Researcher: The target is proteinase inhibitor I78 from Morchella: MSDKQQREFNNLRDEQAAQNRGSMKEHWEAKLLGKKVVDGAVSEASTFSKNDLPSGHRVLGKDSMMTLDYRPERLNVHVDEDGTCNRISMG

The starting design is a 67-residue minibinder: QYLSPNEAYNLAEYYWKNGMKKEAFIVQVKYGGDDWSVDMREQLEEAARAFGISLEFVEETYRRYRQ

Backbone model:
Amino acid sequence: MSDKQQREFNNLRDEQAAQNRGSMKEHWEAKLLGKKVVDGAVSEASTFSKNDLPSGHRVLGKDSMMTLDYRPERLNVHVDEDGTCNRISMG
Amino acid sequence: QYLSPNEAYNLAEYYWKNGMKKEAFIVQVKYGGDDWSVDMREQLEEAARAFGISLEFVEETYRRYRQ
Repeated sequence: MSDKQQREFNNLRDEQAAQNRGSMKEHWEAKLLGKKVVDGAVSEASTFSKNDLPSGHRVLGKDSMMTLDYRPERLNVHVDEDGTCNRISMG
Repeated sequence: QYLSPNEAYNLAEYYWKNGMKKEAFIVQVKYGGDDWSVDMREQLEEAARAFGISLEFVEETYRRYRQ
């Protein structure tokens, strides 16, 4: 593989990784935005159980400090004062 | 002065609870974990939003301490 071909391959790999992260964000936005995140055993139409979130997630309230230890696969669920998800980020 | 990542996070939390958002951000960039870079635009934008500070300040802070 030439040096030019190797650089092109690396660029395509990096672009795919970024697109996969964006797709994961959109997936969880569809499931969580507007729902109240709860400790209950099951998710319902207006709530989402923490038990159904992927391992390693963070639930971040309005007053939570976000640490800068970047983890590209980590789901960050941002909630308002009553526990309703208002934003999703990956990191 | 050197702080371990845990010490940096504790100091950042102190600044955060006292409304000192820029200081909380700076101490984490300067001494915290090393996984973020200026090349990760989306993560810089999220940091700006999370700390309530300008993207320009975030970019300059990383450029200054994380070259």

Where do they meet?

Modeller: Mostly along the target's loop from Gly61 to Tyr70, and on strands carrying His78, Asn86, Arg87, Ser89 and Met90. All structures and outcomes here are computed, not measured.

In the binder's first helix, Ala12 and Trp16 lie against target Met65. Phe25 and Gln28 in its second helix meet target Leu68, and its following loop covers target Tyr70. In its third helix, Ala50 touches target Met66 and Glu46 forms a salt bridge with target Arg87.

Researcher: Call the best design so far the reference. How does Ala50His, in the binder's third helix, compare?

Modeller: It ranks far higher and becomes the reference. Histidine keeps alanine's contact with target Met66 and adds a hydrogen bond to the backbone of target Ser64. Elsewhere, binder Glu42 gains a salt bridge with target Lys25. The ring probably suits this spot because it can both pack and satisfy an exposed backbone group.

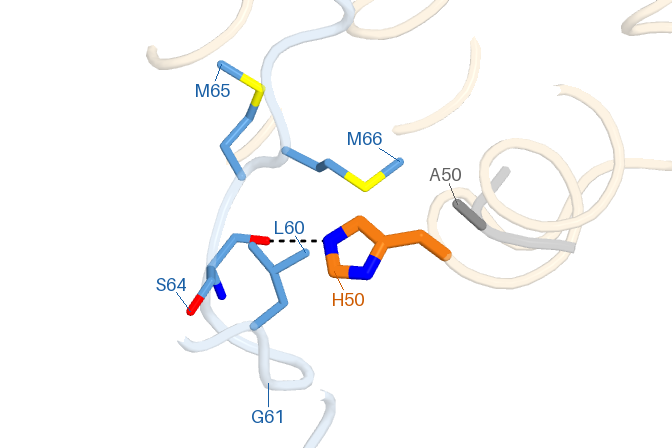
Ala50His near target Ser64, Met65 and Met66, with the old side chain gray, the new one orange and target residues blue. Only one of the repeated predictions is pictured each time, with dashes for its possible hydrogen bonds; some don't hold up in repeat predictions, and the text doesn't count them.

Researcher: What about Trp16Tyr, in the first helix?

Modeller: That ranks lower, so tryptophan stays. Tyrosine still covers target Asp63 through Met65, but its backbone hydrogen bond moves from target Asp63 to Lys62. Binder Gln28 also loses hydrogen bonds to the target backbone at Met66 and Leu68, which may be the cost.

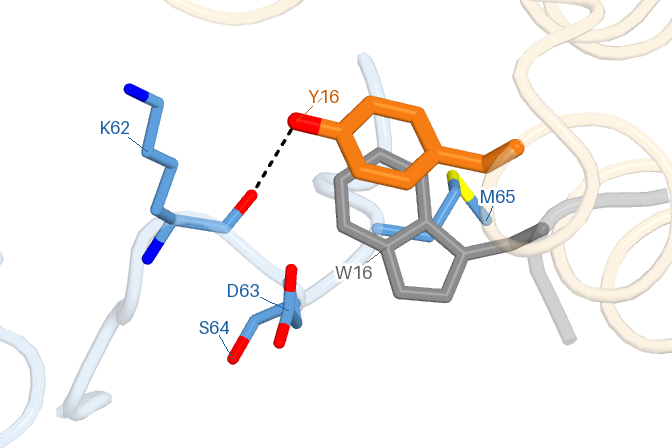
Trp16Tyr beside target Lys62, Asp63, Ser64 and Met65.

Researcher: And Phe25Trp, in the second helix?

Modeller: It ranks far lower and is dropped. Phenylalanine rests against target Leu68, whereas the candidate has no reliably predicted placement. The larger ring may not fit there.

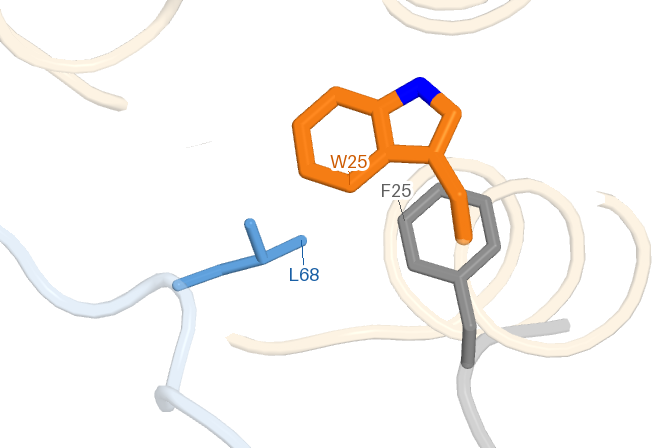
Phe25Trp with target Leu68.

Researcher: Suppose Glu13Lys in the first helix joins Glu46Arg, Ala47Phe and Phe51Tyr in the third.

Modeller: The candidate ranks far lower, and the reference stands. In the reference, Glu13 touches target Met65, Glu46 pairs with target Arg87, and Ala47 and Phe51 lie by target Met66. The new complex is too uncertain to read; charge reversal or added bulk could be responsible.

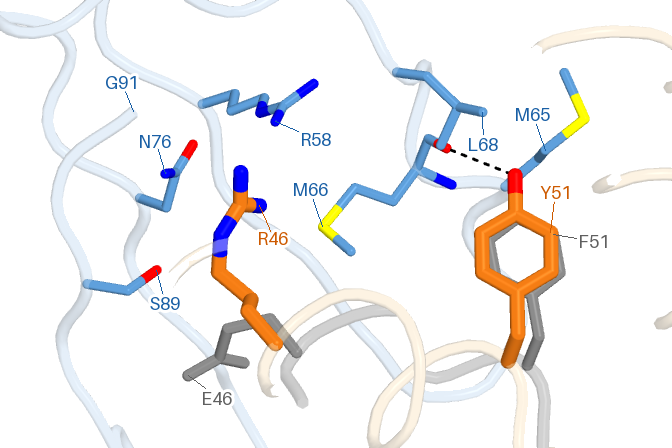
Glu46Arg and Phe51Tyr near target Met65, Met66, Leu68 and Ser89.

Researcher: What does Glu46Arg do alone?

Modeller: It too ranks far lower, so glutamate is kept. The salt bridge to target Arg87 and the packing on target Ser89 disappear, leaving arginine just grazing target Met66. A long, positive side chain seems poorly suited to a spot beside the target's own arginine.

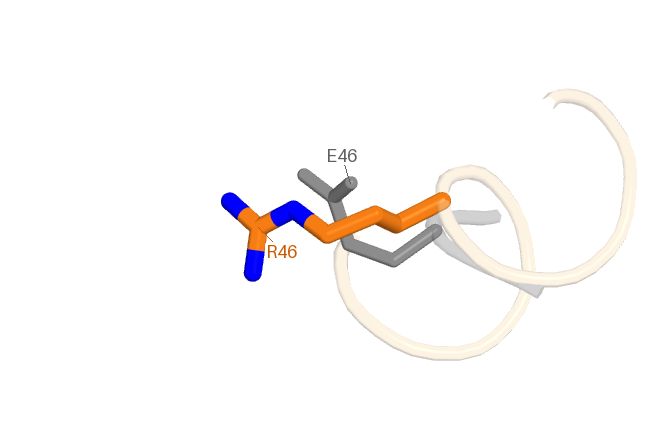
Glu46Arg, with the old binder laid onto the new pose and no target residue close enough to draw.

Researcher: How about Trp16Tyr with the loop changes Asp35Pro and Trp36Phe, plus Arg49Trp in the third helix?

Modeller: Together they rank higher, and all four enter the reference. Binder Arg49 sits against the like charge of target Arg87; tryptophan removes that clash and spreads across target His78, Asn86 and Arg87. Pro35 settles onto target Leu68, and Tyr16 hydrogen-bonds to the target backbone at Lys62 and Ser64. Phe36 only brushes target Tyr70, where tryptophan packs. Binder Glu46 trades its salt bridge for a hydrogen bond to target His78.

Trp49 is a plausible contributor, but no change is isolated. Notice that Trp16Tyr, unfavorable alone, is carried forward in this company.

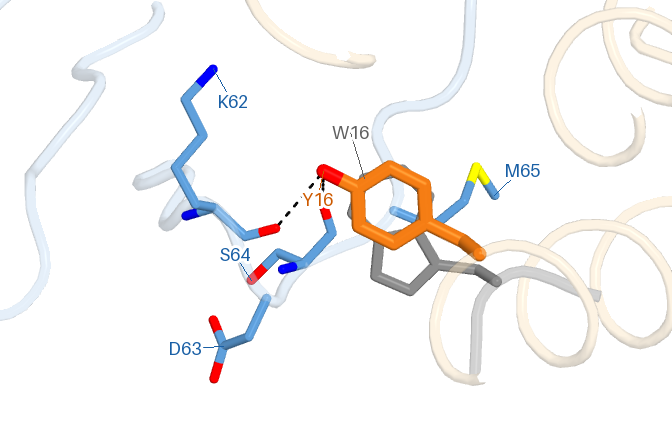
Trp16Tyr with target Lys62 through Met65.

Researcher: What happens with Glu45Pro, in the third helix?

Modeller: It ranks far lower and is discarded. Glutamate hardly reaches target Arg87, and proline has no consistent partner. Proline probably distorts the helix, since it cannot donate a backbone hydrogen bond. In keeping with that, binder Trp49 loses target Asn86 and binder His50 loses target His78.

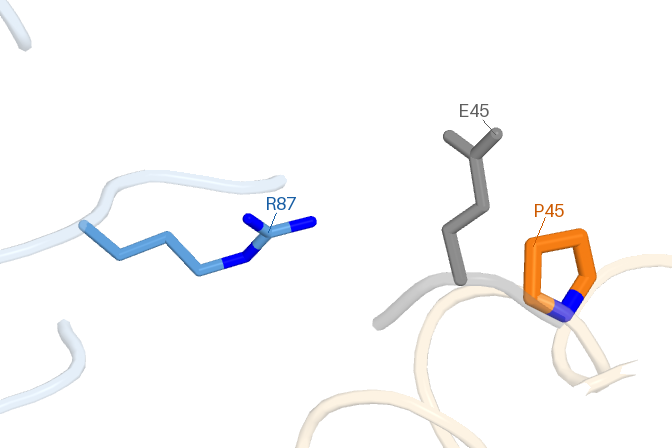
Glu45Pro near target Arg87.

Researcher: Take Pro35Asp and Ser37Thr in the loop, with Gln43Arg and Trp49Arg in the third helix.

Modeller: This set ranks far lower, leaving the reference in place. Asp35 gives up proline's packing on target Leu68, and Arg49 exchanges the broad aromatic contact for a like charge beside target Arg87. Arg43 stays on target Tyr70, but its backbone hydrogen bond shifts from target Met90 to Leu68. Binder position 37 remains unengaged. The lost packing and the repulsion are likely costs, though they cannot be separated.

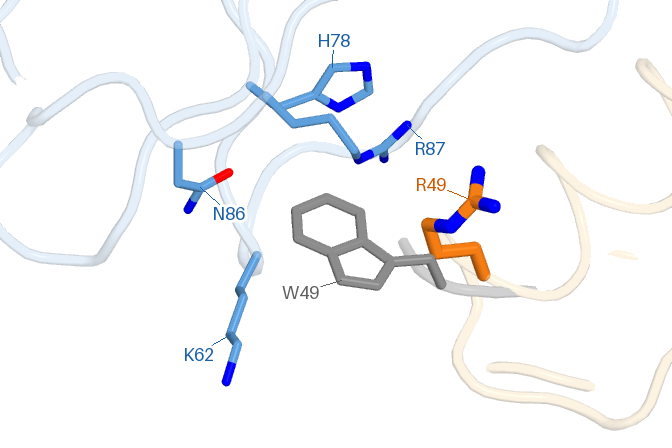
Trp49Arg near target His78, Asn86 and Arg87.

Researcher: What if the third helix takes Glu46Met, Ala47Ile, Trp49Leu and Phe51Trp?

Modeller: The result ranks far lower and is not kept. Ile47 gains packing on target Met66 and Leu68, and position 51 shifts from target Met66 to Met65 and Leu68. However, Met46 lacks glutamate's hydrogen bonds to target His78 and Ser89, and Leu49 reaches only target Arg87. Extra hydrophobic contact on the target's loop apparently cannot replace what is lost on its strands.

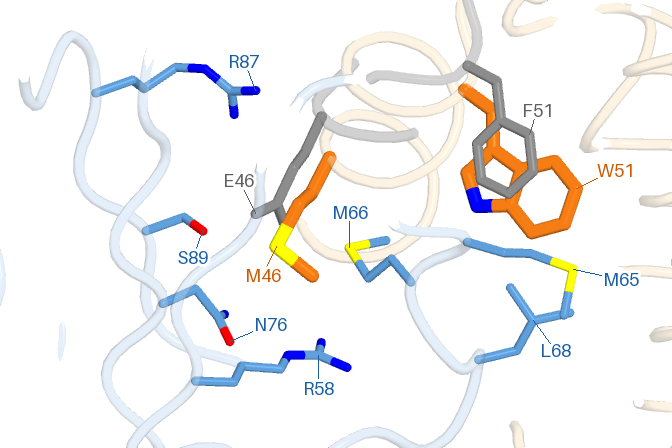
Glu46Met and Phe51Trp near target Met65, Met66, Leu68 and Ser89.

Researcher: And Tyr16Phe, Gln28Glu, Ser37Gly and Phe51Tyr together?

Modeller: They rank lower, so none is adopted. Phe16 keeps its packing but, without a hydroxyl, loses the hydrogen bonds to the target backbone. Glu28 retains glutamine's contacts while placing a charge against hydrophobic target Met65 and Leu68. Either might outweigh Tyr51's new hydrogen bond to the backbone of target Met66. Gly37 merely skims target Tyr70.

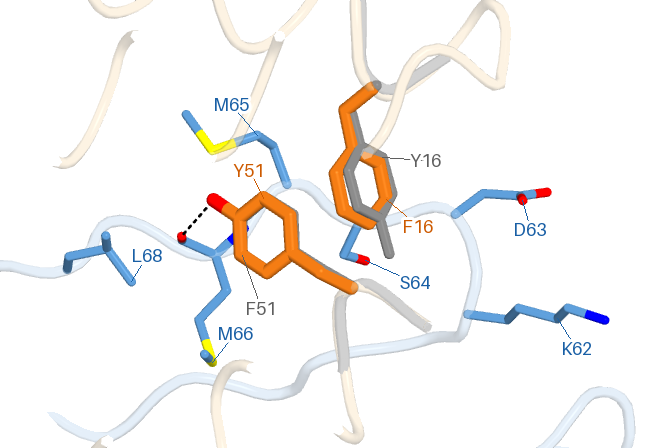
Tyr16Phe and Phe51Tyr with target Lys62 through Met66 and Leu68.

Researcher: Does Ser37Leu, in the loop, matter?

Modeller: It ranks about level, and serine stays. Neither side chain has a lasting contact with the target, so the added hydrophobic surface seems to go unused.

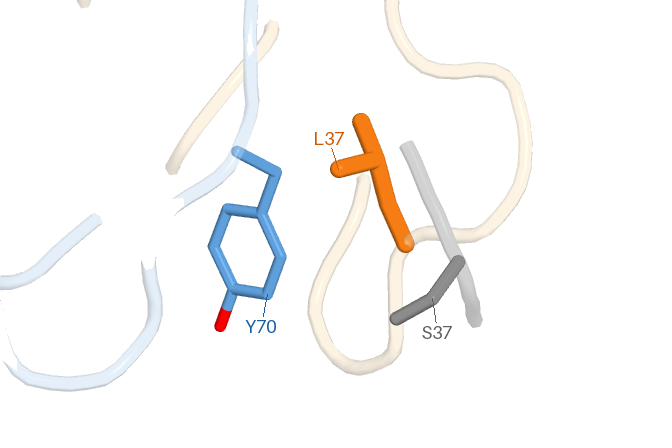
Ser37Leu with target Tyr70.

Researcher: How does Glu13Gln fare in the first helix?

Modeller: It ranks lower and is left out. Glutamate lies against target Met65, while glutamine scarcely reaches it. That loosening may matter, but binder Phe51 gains contact with the same methionine, so the explanation is incomplete.

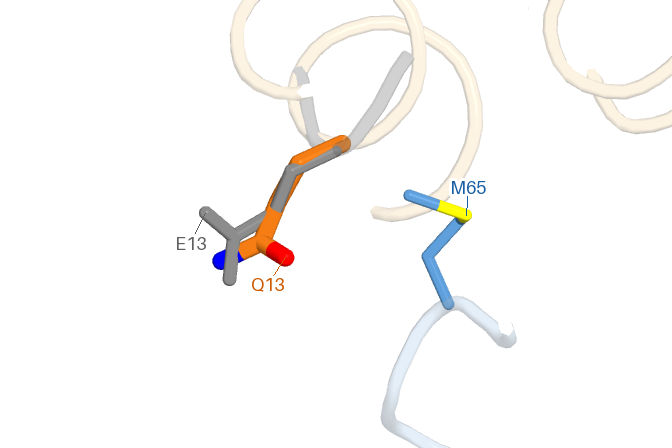
Glu13Gln beside target Met65.

Researcher: And next door, Ala12Gly?

Modeller: The ranking is essentially unchanged, and the reference keeps alanine. Removing the methyl group reduces contact with target Met65. Perhaps in compensation, binder Glu13 hydrogen-bonds to that residue's backbone and binder Phe51 packs against it.

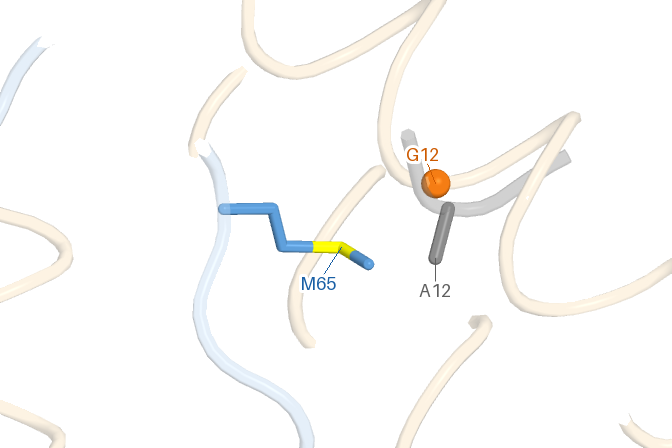
Ala12Gly beside target Met65.

Researcher: Consider Gln43Asp, Glu46Asp and Phe51Leu, with Tyr62Glu in the fourth helix.

Modeller: That candidate ranks far lower and is set aside. In the reference, Gln43 meets target Tyr70 and Met90, Glu46 hydrogen-bonds to target His78 and Ser89, Phe51 covers target Met66, and Tyr62 grazes target Leu68. The shorter replacements may fail to reach, but there is no dependable model of the complex to check.

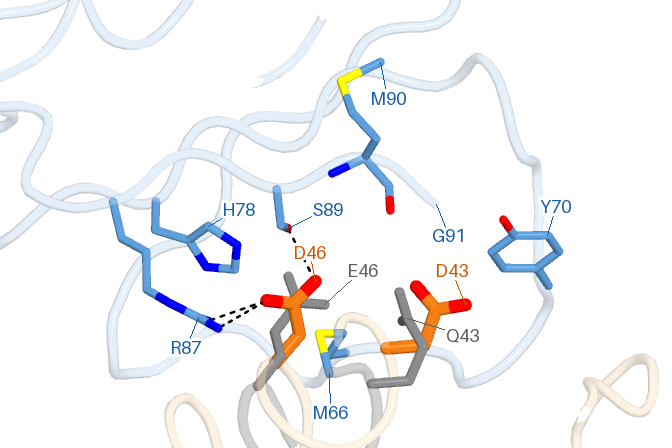
Glu46Asp and Gln43Asp near target Tyr70, His78, Ser89 and Met90.

Researcher: What about His50Asp by itself?

Modeller: It ranks far lower, so histidine remains. The reference's ring touches target Met66 and His78 while hydrogen-bonding to the backbone of target Ser64. With aspartate, the binder's position becomes uncertain. A short, charged group probably cannot fill both roles.

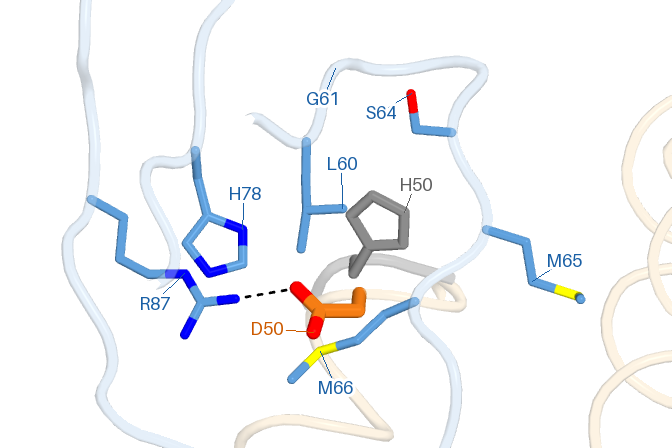
His50Asp near target Ser64, Met66 and His78.

Researcher: And Pro35Asp, Ala47Leu, Trp49Lys and His50Lys?

Modeller: These also rank far lower and are dropped. They remove Pro35 from target Leu68, enlarge a residue close to target Met66, and replace both rings at 49 and 50 with positive chains near target Arg87. Lost packing and repulsion are plausible, though no trustworthy arrangement emerges.

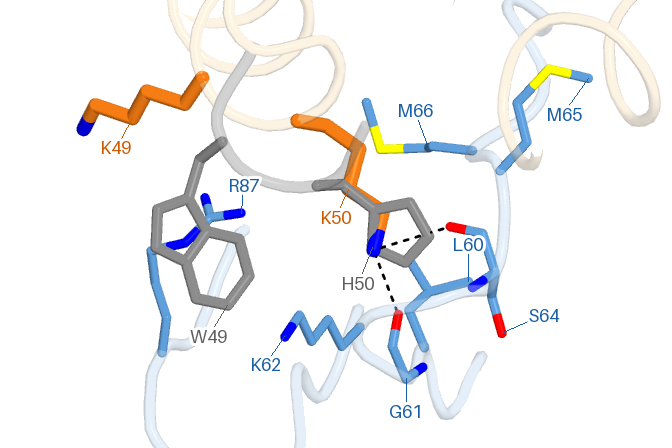
His50Lys and Trp49Lys near target Lys62, Ser64, Met66 and Arg87.

Researcher: How do Tyr16Leu, Gln28Phe, Pro35Trp and His50Trp compare?

Modeller: They rank far lower, and the reference holds. Its Tyr16 and His50 hydrogen-bond to the target's loop backbone, while its Gln28 and Pro35 touch target Leu68. Leucine's side chain cannot make such bonds, and three larger rings may crowd the loop. The candidate's placement is too doubtful to assign blame.

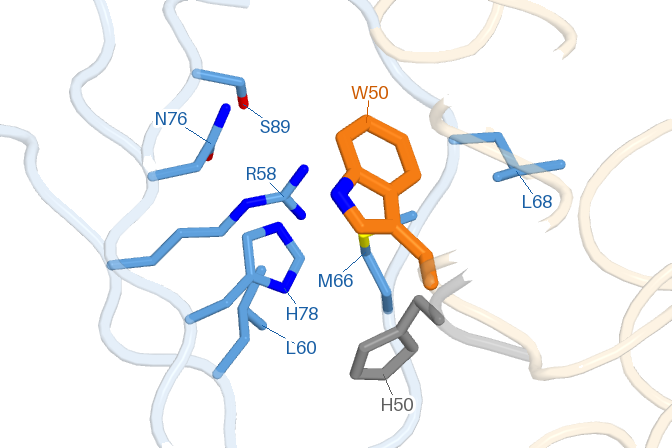
His50Trp, with the candidate laid onto the earlier design's pose, near target Leu60, Met66 and His78.

Researcher: What does Val58Ile do, in the fourth helix?

Modeller: It ranks higher and is carried forward. Neither residue makes steady contact with the target, but binder Phe51 gains packing on target Leu68. The extra carbon may adjust the binder's internal packing, though the contacts do not establish that.

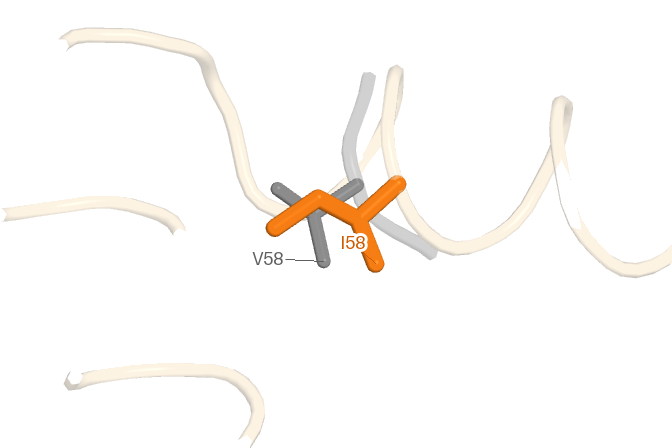
Val58Ile, with no target residue close enough to draw.

Researcher: Which design is best overall?

Modeller: That one, combining Trp16Tyr, Asp35Pro, Trp36Phe, Arg49Trp, Ala50His and Val58Ile. It ranks far higher than the start, and its interface is confidently predicted.

Its sequence is: QYLSPNEAYNLAEYYYKNGMKKEAFIVQVKYGGDPFSVDMREQLEEAAWHFGISLEFIEETYRRYRQ

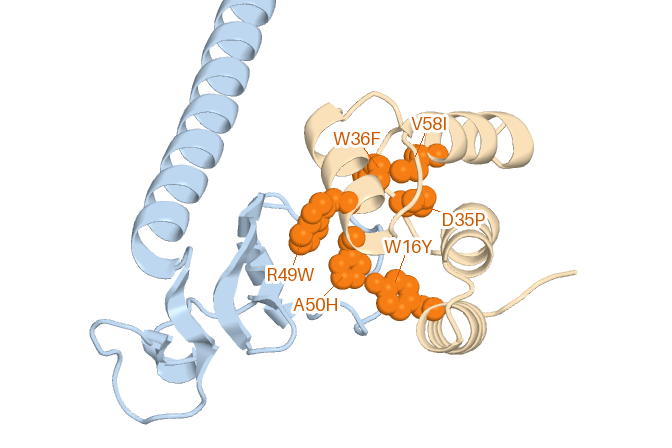
The whole final complex, with the target pale blue, the binder pale orange and side chains that differ from the start as orange spheres.

Researcher: So what does this target want from a binder?

Modeller: The predictions favor covering the target loop's Met65, Met66, Leu68 and Tyr70 while hydrogen-bonding to its backbone. The clearest case is binder His50, a compact polar ring that does both. Single changes also support binder Glu46, which reaches target His78 and Ser89; Phe25, against target Leu68; Glu13, against target Met65; and Ile58, which seems to act indirectly.

Evidence from combined changes is less specific. It suggests a broad aromatic at binder position 49 over the target's strands, proline at 35, a hydrogen-bonding aromatic at 16, neutral glutamines at 28 and 43, and phenylalanine at 51. Binder position 12 tolerates glycine, and 37 tolerates leucine.

The predictions disfavor positive charge facing target Arg87 and, in the binder, proline within the third helix, aspartate at 50, tryptophan at 25, and trading hydrogen bonds for hydrophobic bulk.